# Tuning a minibinder against a TetR family protein

The surface this binder covers is mostly helical. It begins at a loop carrying two aromatic rings, runs along a helix where leucines and alanines sit among acidic residues, and extends to a neighboring helix rich in serine. It belongs to a TetR family transcriptional regulator C-terminal domain-containing protein from Phenylobacterium sp. All structures and binding effects described here come from computer prediction, with nothing measured at the bench.

Target sequence: QYFPTKDDLIRALIQADLAEELDLVRLVNEADTLAEGLERTIRLSTTGPENLSSLSLRLEILAEAARNPRIAAEVCEADAQMTAAVADMIARRQQAGEVSADIKPGPAAELILSLFDGMIGRLAFADSDPEALARAATHLILAGLGVTRHPVD

Starting binder, 64 residues in three helices: MSSENQEVQNLAQELLRAFNEGDEEKAAKKFEELKKALQKYASSGDPSDDAFFRIMAKFVDKHE

Predicted starting complex, target first:
């Protein structure tokens, strides 16, 4: 007989969220082009009805992490895994010639994830058009990664 | 579908709030509700392609 603690629940939620995020990266990696993969997955991440529930849970987890070192360590580890997955996604497309050679995958991954965090927060409370914002985010990311340009000398 | 995931997320949030309130009786009740919701959806065809759902199902199964 086992009844979970608060920490047990929060750790399960962190892992569940990470697993969903990694599945999205996998879908981008499997797409024919980066543009197609990002358009599909960004739209899926920003226009679904469960977005508000997911944001609420994320904010509660972060609040606990601020006062609980064990939870903070779990959040940090999950963030590192997600960041590494996004950086690897960018590096693979860079090696294939689709992303500019001038891009540093690590910092780019951090900024892309920062953009998503901010965008999801705004969609929860701002009077924004989710479809338009998702399209704009996709275009901004692709432009920043130099997707349609060859590296300059 | 997404409504199944939404119910599980809502119950998980309610359980977390019960923990934060220090209400052990409410937490026990919400955990049983969460287990029943996950068991119901596991038995209803193809409920578990969602990674969130699969992870939460494993979490409640660990009660043994």
């Amino acid at each position: 007989q086992y009844f979970p603690t608060k920490d047990d629940l929060i750790r399960a939620l962190i892992q569940a969220d990470l697993a969903e995020e990694l599945d999205l990266v996998r879908l981008v990696n499997e797409a024919d082009t980066l543009a197609e993969g990002l358009e599909r997955t960004i739209r899926l991440s920003t226009t679904g009805p469960e977005n508000l529930s997911s944001l609420s849970l994320r904010l509660e987890i972060l609040a606990e992490a601020a006062r609980n070192p064990r939870i903070a360590a779990e959040v940090c580890e999950a963030d590192a895994q997600m960041t590494a997955a996004v950086a690897d996604m960018i590096a693979r497309r860079q090696q294939a010639g689709e992303v500019s050679a001038d891009i540093k995958p690590g910092p780019a991954a951090e900024l892309i994830l920062s953009l998503f965090d901010g965008m999801i927060g705004r969609l929860a409370f701002a009077d924004s058009d989710p479809e338009a914002l998702a399209r704009a985010a996709t275009h901004l990311i692709l432009a920043g990664l130099g997707v349609t340009r060859h590296p300059v000398d | 579908m997404s409504s199944e995931n939404q119910e599980v997320q809502n119950l998980a949030q309610e359980l977390l709030r019960a923990f934060n309130e220090g209400d052990e009786e409410k937490a026990a009740k919400k955990f049983e509700e969460l287990k029943k919701a996950l068991q119901k959806y596991a038995s209803s065809g193809d409920p578990s392609d969602d990674a969130f759902f699969r992870i939460m199902a494993k979490f409640v199964d660990k009660h043994e």

Each trial makes a few swaps in the incumbent, the best design so far. Swaps always refer to binder residues, and the target's residues are labeled as such.

Trial 1. Against the target, S2N/L15F makes for a much worse predicted binder. S2, in a loop, only grazes target E50, while L15, on helix 1, rests on target L9. The variant cannot be placed with confidence, so its new contacts are unknown and neither swap can be singled out.

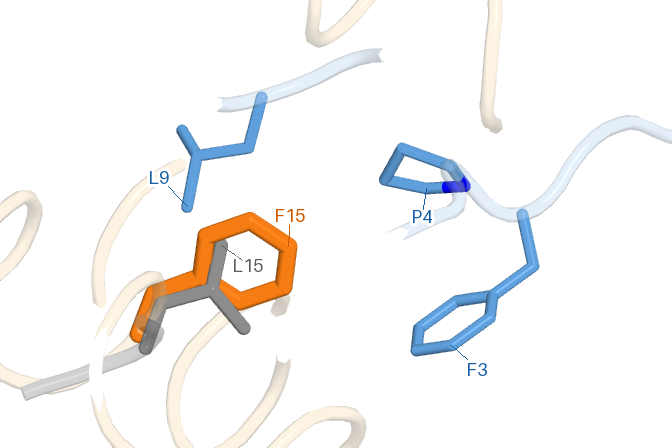
L15F laid onto the earlier design's pose near target F3, P4 and L9, with the old side chain gray, the new one orange and target residues blue. Here and below, any dashes link polar atoms that lie close in one sampled model; the text follows the consensus of the predictions, so the two can differ.

Trial 2. The swaps are L15R/A28D, and the modelled hold on the target is far looser. Again no reliable pose emerges. L15 covers target L9 and A28, on helix 2, touches target F3, so the likely problem is putting charges against nonpolar partners.

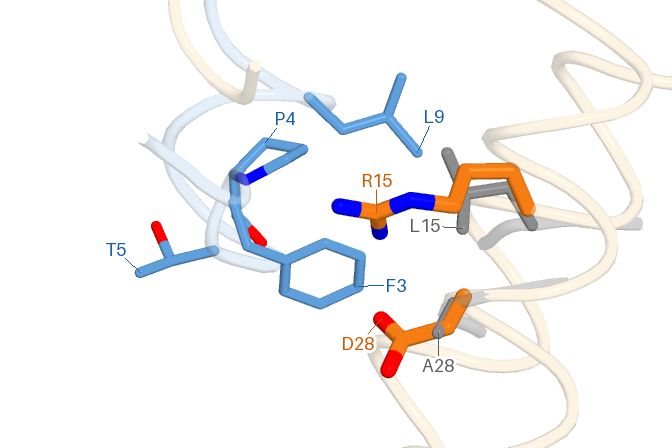
L15R and A28D laid onto the earlier design's pose, with target F3, P4, T5 and L9.

Trial 3. With Q13Y/L15I/L16A on helix 1, predicted affinity falls below the incumbent's. Y13 lies against target S56 and L57 but lacks the glutamine's hydrogen bond to target E60, which binder N20 now bonds to. I15 still meets target L9. A16 keeps target E60 but no longer reaches target K6 and I10, a plausible cost of shortening the leucine.

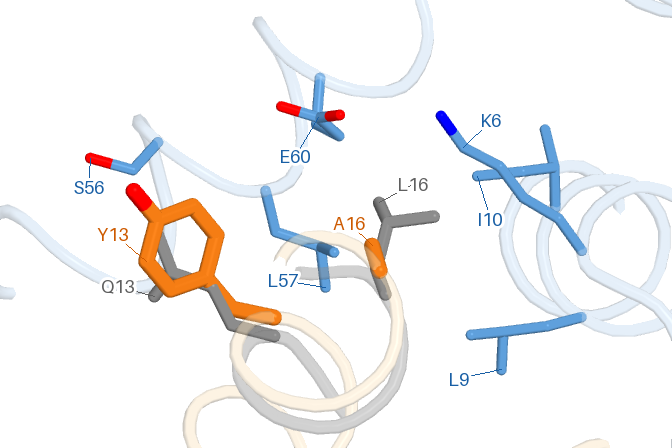
L16A and Q13Y among target K6, I10, S56, L57 and E60.

Trial 4. Q6K/F52Y makes for a better binder in the model and becomes the incumbent. On helix 1, K6 leans on target E50 as the glutamine did. On helix 3, Y52 keeps target A16 but lets go of target L13. A positive charge and a hydroxyl may suit this acidic surface, though the contacts offer no clear explanation.

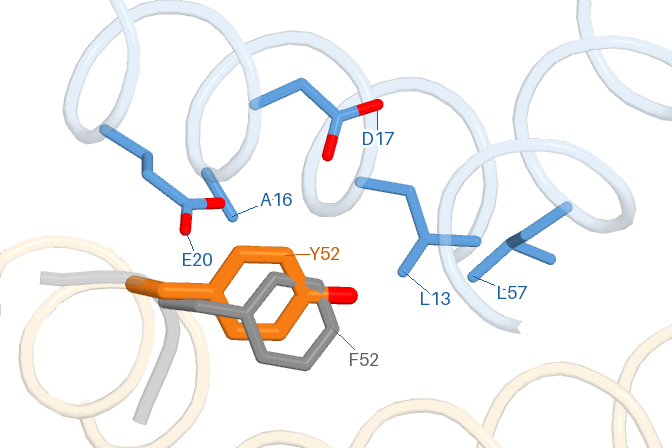
F52Y beside target L13, A16, D17 and E20.

Trial 5. Next comes Q13T/F19L, with a looser predicted hold. T13 loses the hydrogen bond to target E60 and only brushes target S53 and L57. On helix 1, the F19 ring spans target P4, T5, K6 and L9, whereas leucine reaches just the lysine. Binder F31 also slips off target F3. Both replacements seem too small to cover the same ground.

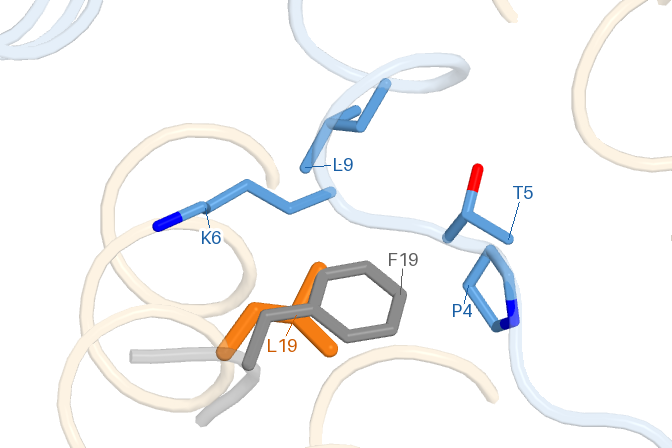
F19L with target P4, T5, K6 and L9.

Trial 6. For A51E/I55F, on helix 3, computed affinity drops sharply. E51 brings its negative charge close to target D23, and F55 extends from target Q15 and A16 to A19. Across the interface, binder Q13 and R17 lose their hydrogen bond and salt bridge to target E60. Repulsion, extra bulk or both may be shifting the binder.

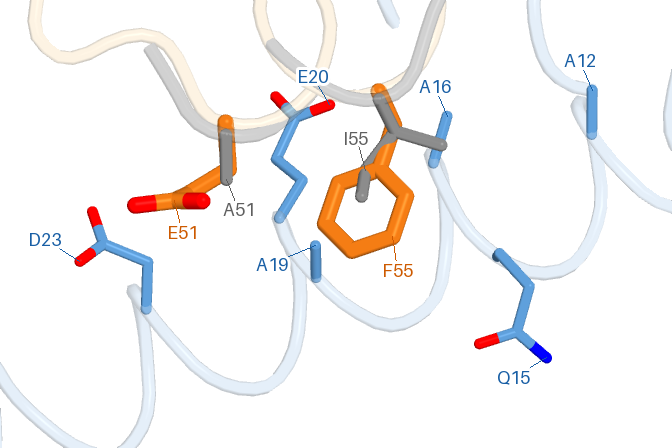
I55F and A51E near target Q15, A16, A19 and D23.

Trial 7. Against the target, Q9T/L15Y is predicted to make a far worse binder. In the incumbent, Q9 on helix 1 hydrogen bonds to the backbone of target S54, and L15 sits on target L9. Threonine may be too short and tyrosine too bulky, but without a trustworthy pose both ideas are guesses.

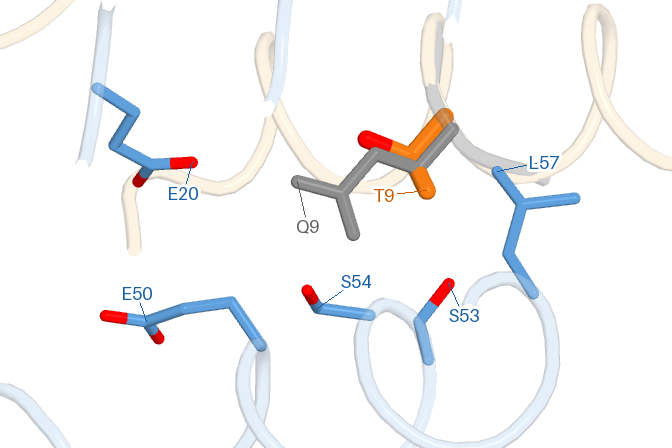
Q9T laid onto the earlier design's pose, near target S53, S54 and L57.

Trial 8. The swaps L16Y/F19M/Y52R loosen the modelled hold greatly. Y16 keeps the leucine's partners, M19 trades target L9 for F3, and R52 gains salt bridges to target D17 and E20. Meanwhile binder Q9 loses its bond to target S54, and binder A28 leaves target F3. The new charge pairs apparently cannot offset the other changes.

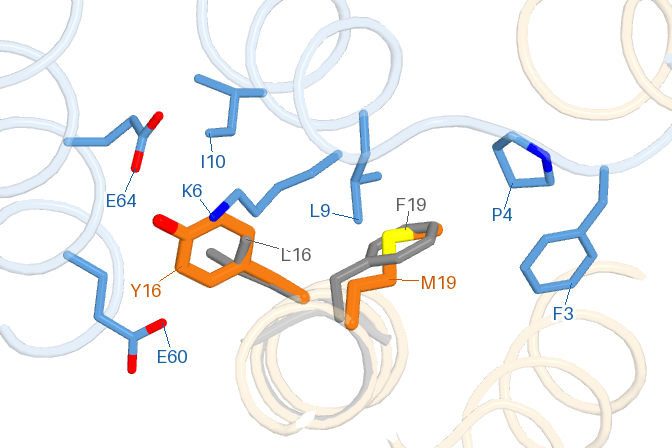
F19M and L16Y among target F3, P4, K6, L9, I10 and E60.

Trial 9. With A51P/I55V, predicted affinity rises, and this variant is the new incumbent. P51 extends the alanine's contact with target A19 to target E20 and D23, without adding charge. The smaller V55 still covers target Q15 and A16. Compact, neutral side chains may let helix 3 settle more closely, though the two swaps share the credit.

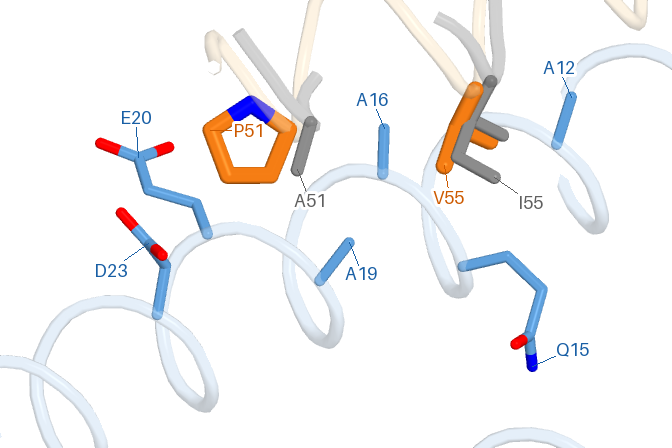
I55V and A51P along target Q15, A16, A19, E20 and D23.

Trial 10. M1R/L16A makes for a much worse binder in the prediction. Position 1 goes from a glancing touch on target E20 to no lasting contact. Binder A16 gives up the leucine's packing on target K6 and I10 and only skims target L9 and E60. As in trial 3, the missing leucine is the likelier culprit.

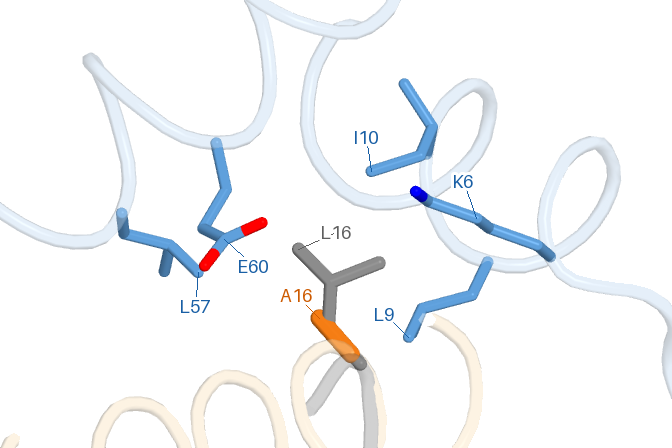
L16A with target K6, L9, I10 and E60.

Trial 11. Under Q9R/F31R, the computed hold on the target is looser. R9 exchanges a hydrogen bond to target S54 for salt bridges to target D17 and E20. On helix 2, R31 abandons the phenylalanine's place against target F3 and P4, and binder F19 and A28 also lose target F3. Packing around this loop may be worth more than the added charge pairs.

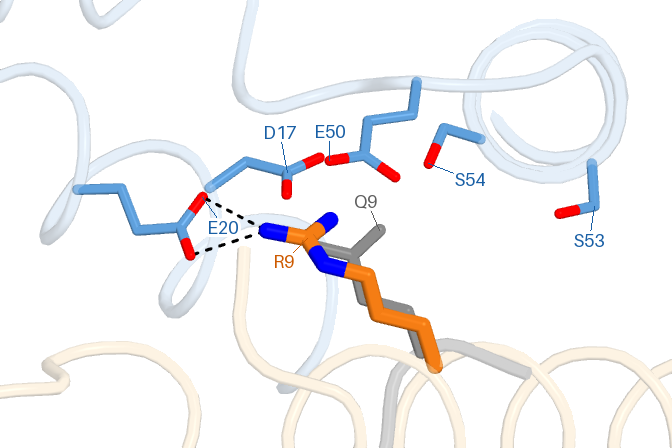
Q9R near target D17, E20 and S54.

Trial 12. Variant S3L/D46S/H63F has higher predicted affinity and takes over as the incumbent. Positions 3 and 46 make no lasting target contact before or after. At the end of helix 3, H63 meets target P4 and D8, and F63 adds the rings of target Y2 and F3. That aromatic packing is the likeliest source of the gain, although binder Y52 also picks up target D17.

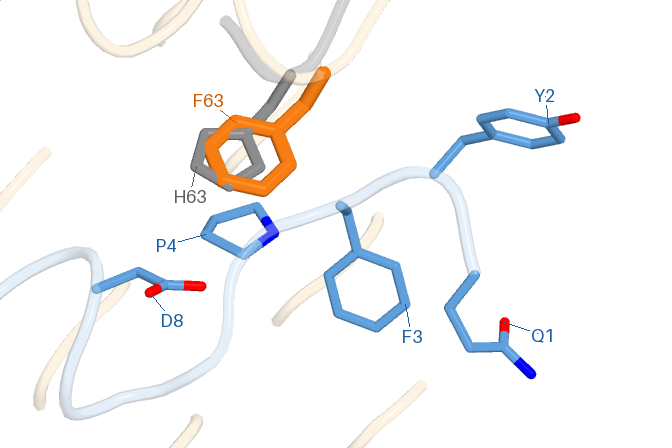
H63F beside target Y2, F3, P4 and D8.

Trial 13. Against the target, K6Q/F63I makes for a worse modelled binder. Either residue at position 6 only grazes the region of target P49. I63 keeps target Y2 but loses target F3, P4 and D8, suggesting that a greasy side chain is no substitute for a broad, flat ring here.

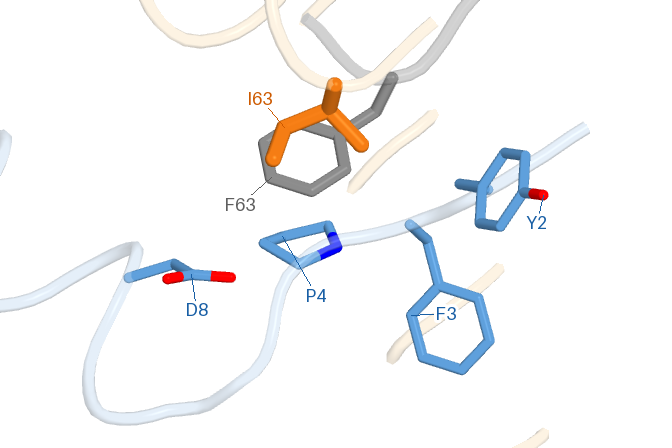
F63I with target Y2, F3, P4 and D8.

Trial 14. The swaps are Q13K/A28R, and the predicted hold is about the same, so the incumbent stays. K13 replaces packing on target L57 with light touches on target S53, S56 and L57. R28 lies against target F3, which the alanine now only brushes. Either the effects cancel or both positions have some latitude.

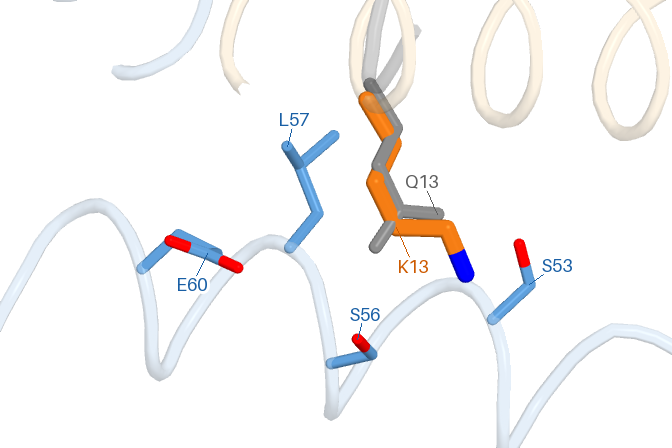
Q13K near target S53, S56 and L57.

Trial 15. With R17K/A27G/F59V, modelled affinity falls a long way. On helix 1, K17 keeps the charge yet loses the arginine's salt bridge to target E60. On helix 2, G27 loses target F3. On helix 3, F59 covers target P4, D8, L9 and A12, of which valine retains only the alanine. Every swap removes contact, so any of them could contribute.

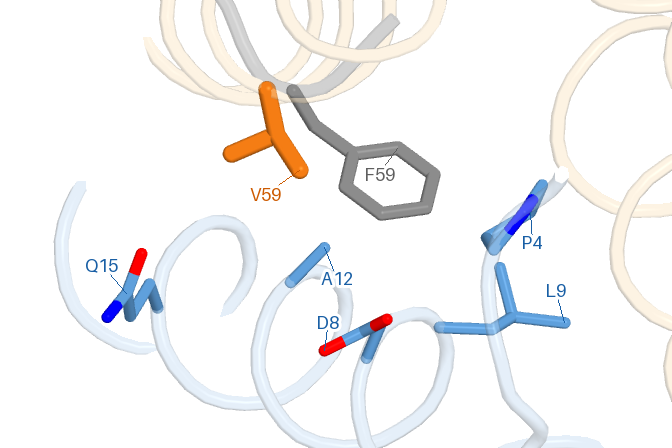
F59V with target P4, D8, L9 and A12.

Trial 16. L15F/A27R/F63Q is expected to make a worse binder. F15 keeps target L9 and adds target P4, which binder F19 loses. R27 leaves target F3, and Q63 gives up all of the ring's packing. Unlike in trial 1, F15 appears in a posed complex, so it can fit, and the lost contacts on the target's loop may matter more.

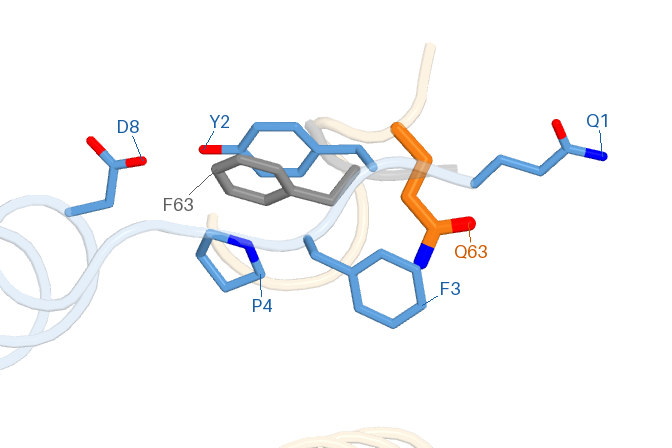
F63Q near target Y2, F3, P4 and D8.

Trial 17. The change is Q13V/V55M/M56F, and the predicted hold is much looser. V13 and M55 keep their predecessors' partners. On helix 3, M56 lies across target A12, L13 and A16, but F56 meets only the leucine. A rigid ring may fit this patch less well than flexible methionine, and the longer M55 could add crowding.

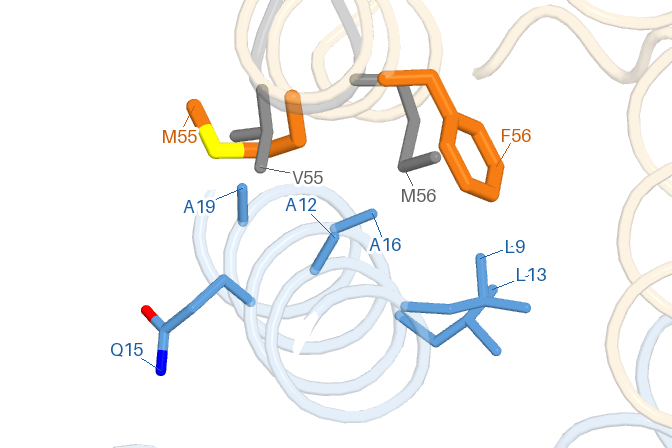
V55M and M56F along target A12, L13, Q15 and A16.

Trial 18. Variant N20D/F63N has lower computed affinity than the incumbent. On helix 1, D20 turns a hydrogen bond with target K6 into a salt bridge, but sits near the like charge of target E60. N63 touches target Y2 and bonds to its backbone, while losing target F3, P4 and D8. Repulsion and lost packing probably outweigh the new bonds.

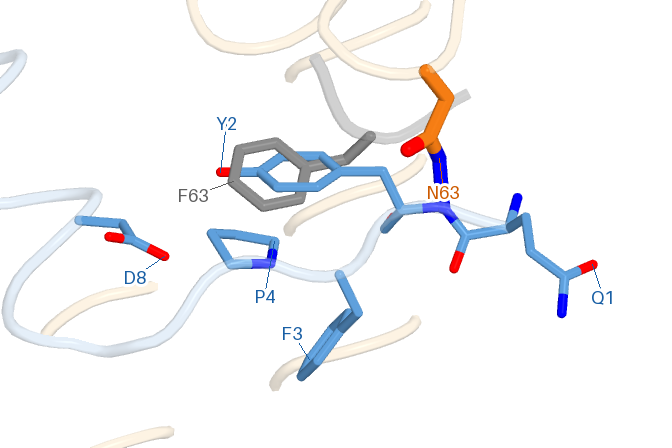
F63N with target Y2, F3, P4 and D8.

Trial 19. Against the target, M1S/F31Y makes for an essentially unchanged predicted binder, and the incumbent stands. Position 1 has no lasting contact either way, and Y31 covers target F3 and P4 as phenylalanine does. Nearby, binder F19 loses target P4, and the hydrogen bond to target S53 passes from binder N10 to Q9. The extra hydroxyl seems tolerated.

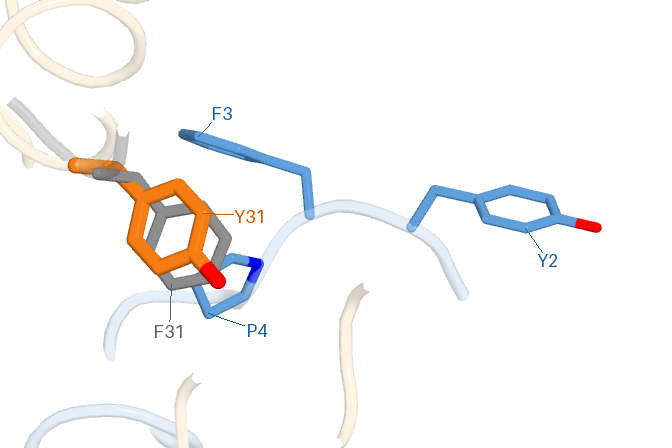
F31Y beside target Y2, F3 and P4.

The best design overall comes from trial 12 and carries S3L/Q6K/D46S/A51P/F52Y/I55V/H63F. It is predicted to bind far better than the start, with a confidently modelled interface.

Final binder: MSLENKEVQNLAQELLRAFNEGDEEKAAKKFEELKKALQKYASSGSPSDDPYFRVMAKFVDKFE

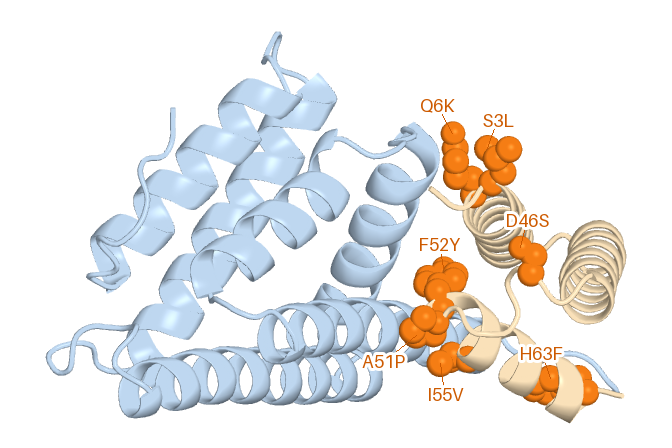
The whole final complex, with the target pale blue, the binder pale orange and the side chains that differ from the start as orange spheres.

So what does this target want? Since the swaps come in groups, each preference is an inference. The predictions favor aromatic rings around the target's opening loop and the start of its adjoining helix, from Y2 to L9. Binder F19, F31, F59 and F63 supply them, with tyrosine an apparent alternative at 31. Beside them, the favored choices are leucine at 15 for target L9 and leucine at 16 for target K6, I10 and E60.

Along the target's helix from A12 to D23, the predictions favor a compact, uncharged face on helix 3, with P51, V55 and M56, plus Y52 reaching target D17. At the polar edge, they favor keeping binder R17 for target E60, N20 for target K6 and N10 for target S53. Binder positions 1, 13 and 28 appear to allow some variation.

The modelled results argue against shrinking 16, 19 or 59, removing the ring at 31 or 63, and adding bulk at 55 or 56. They also discourage acidic residues at 20 and 51, close to the target's own acids. New salt bridges are a poor bargain in these predictions when nonpolar packing is lost along with them.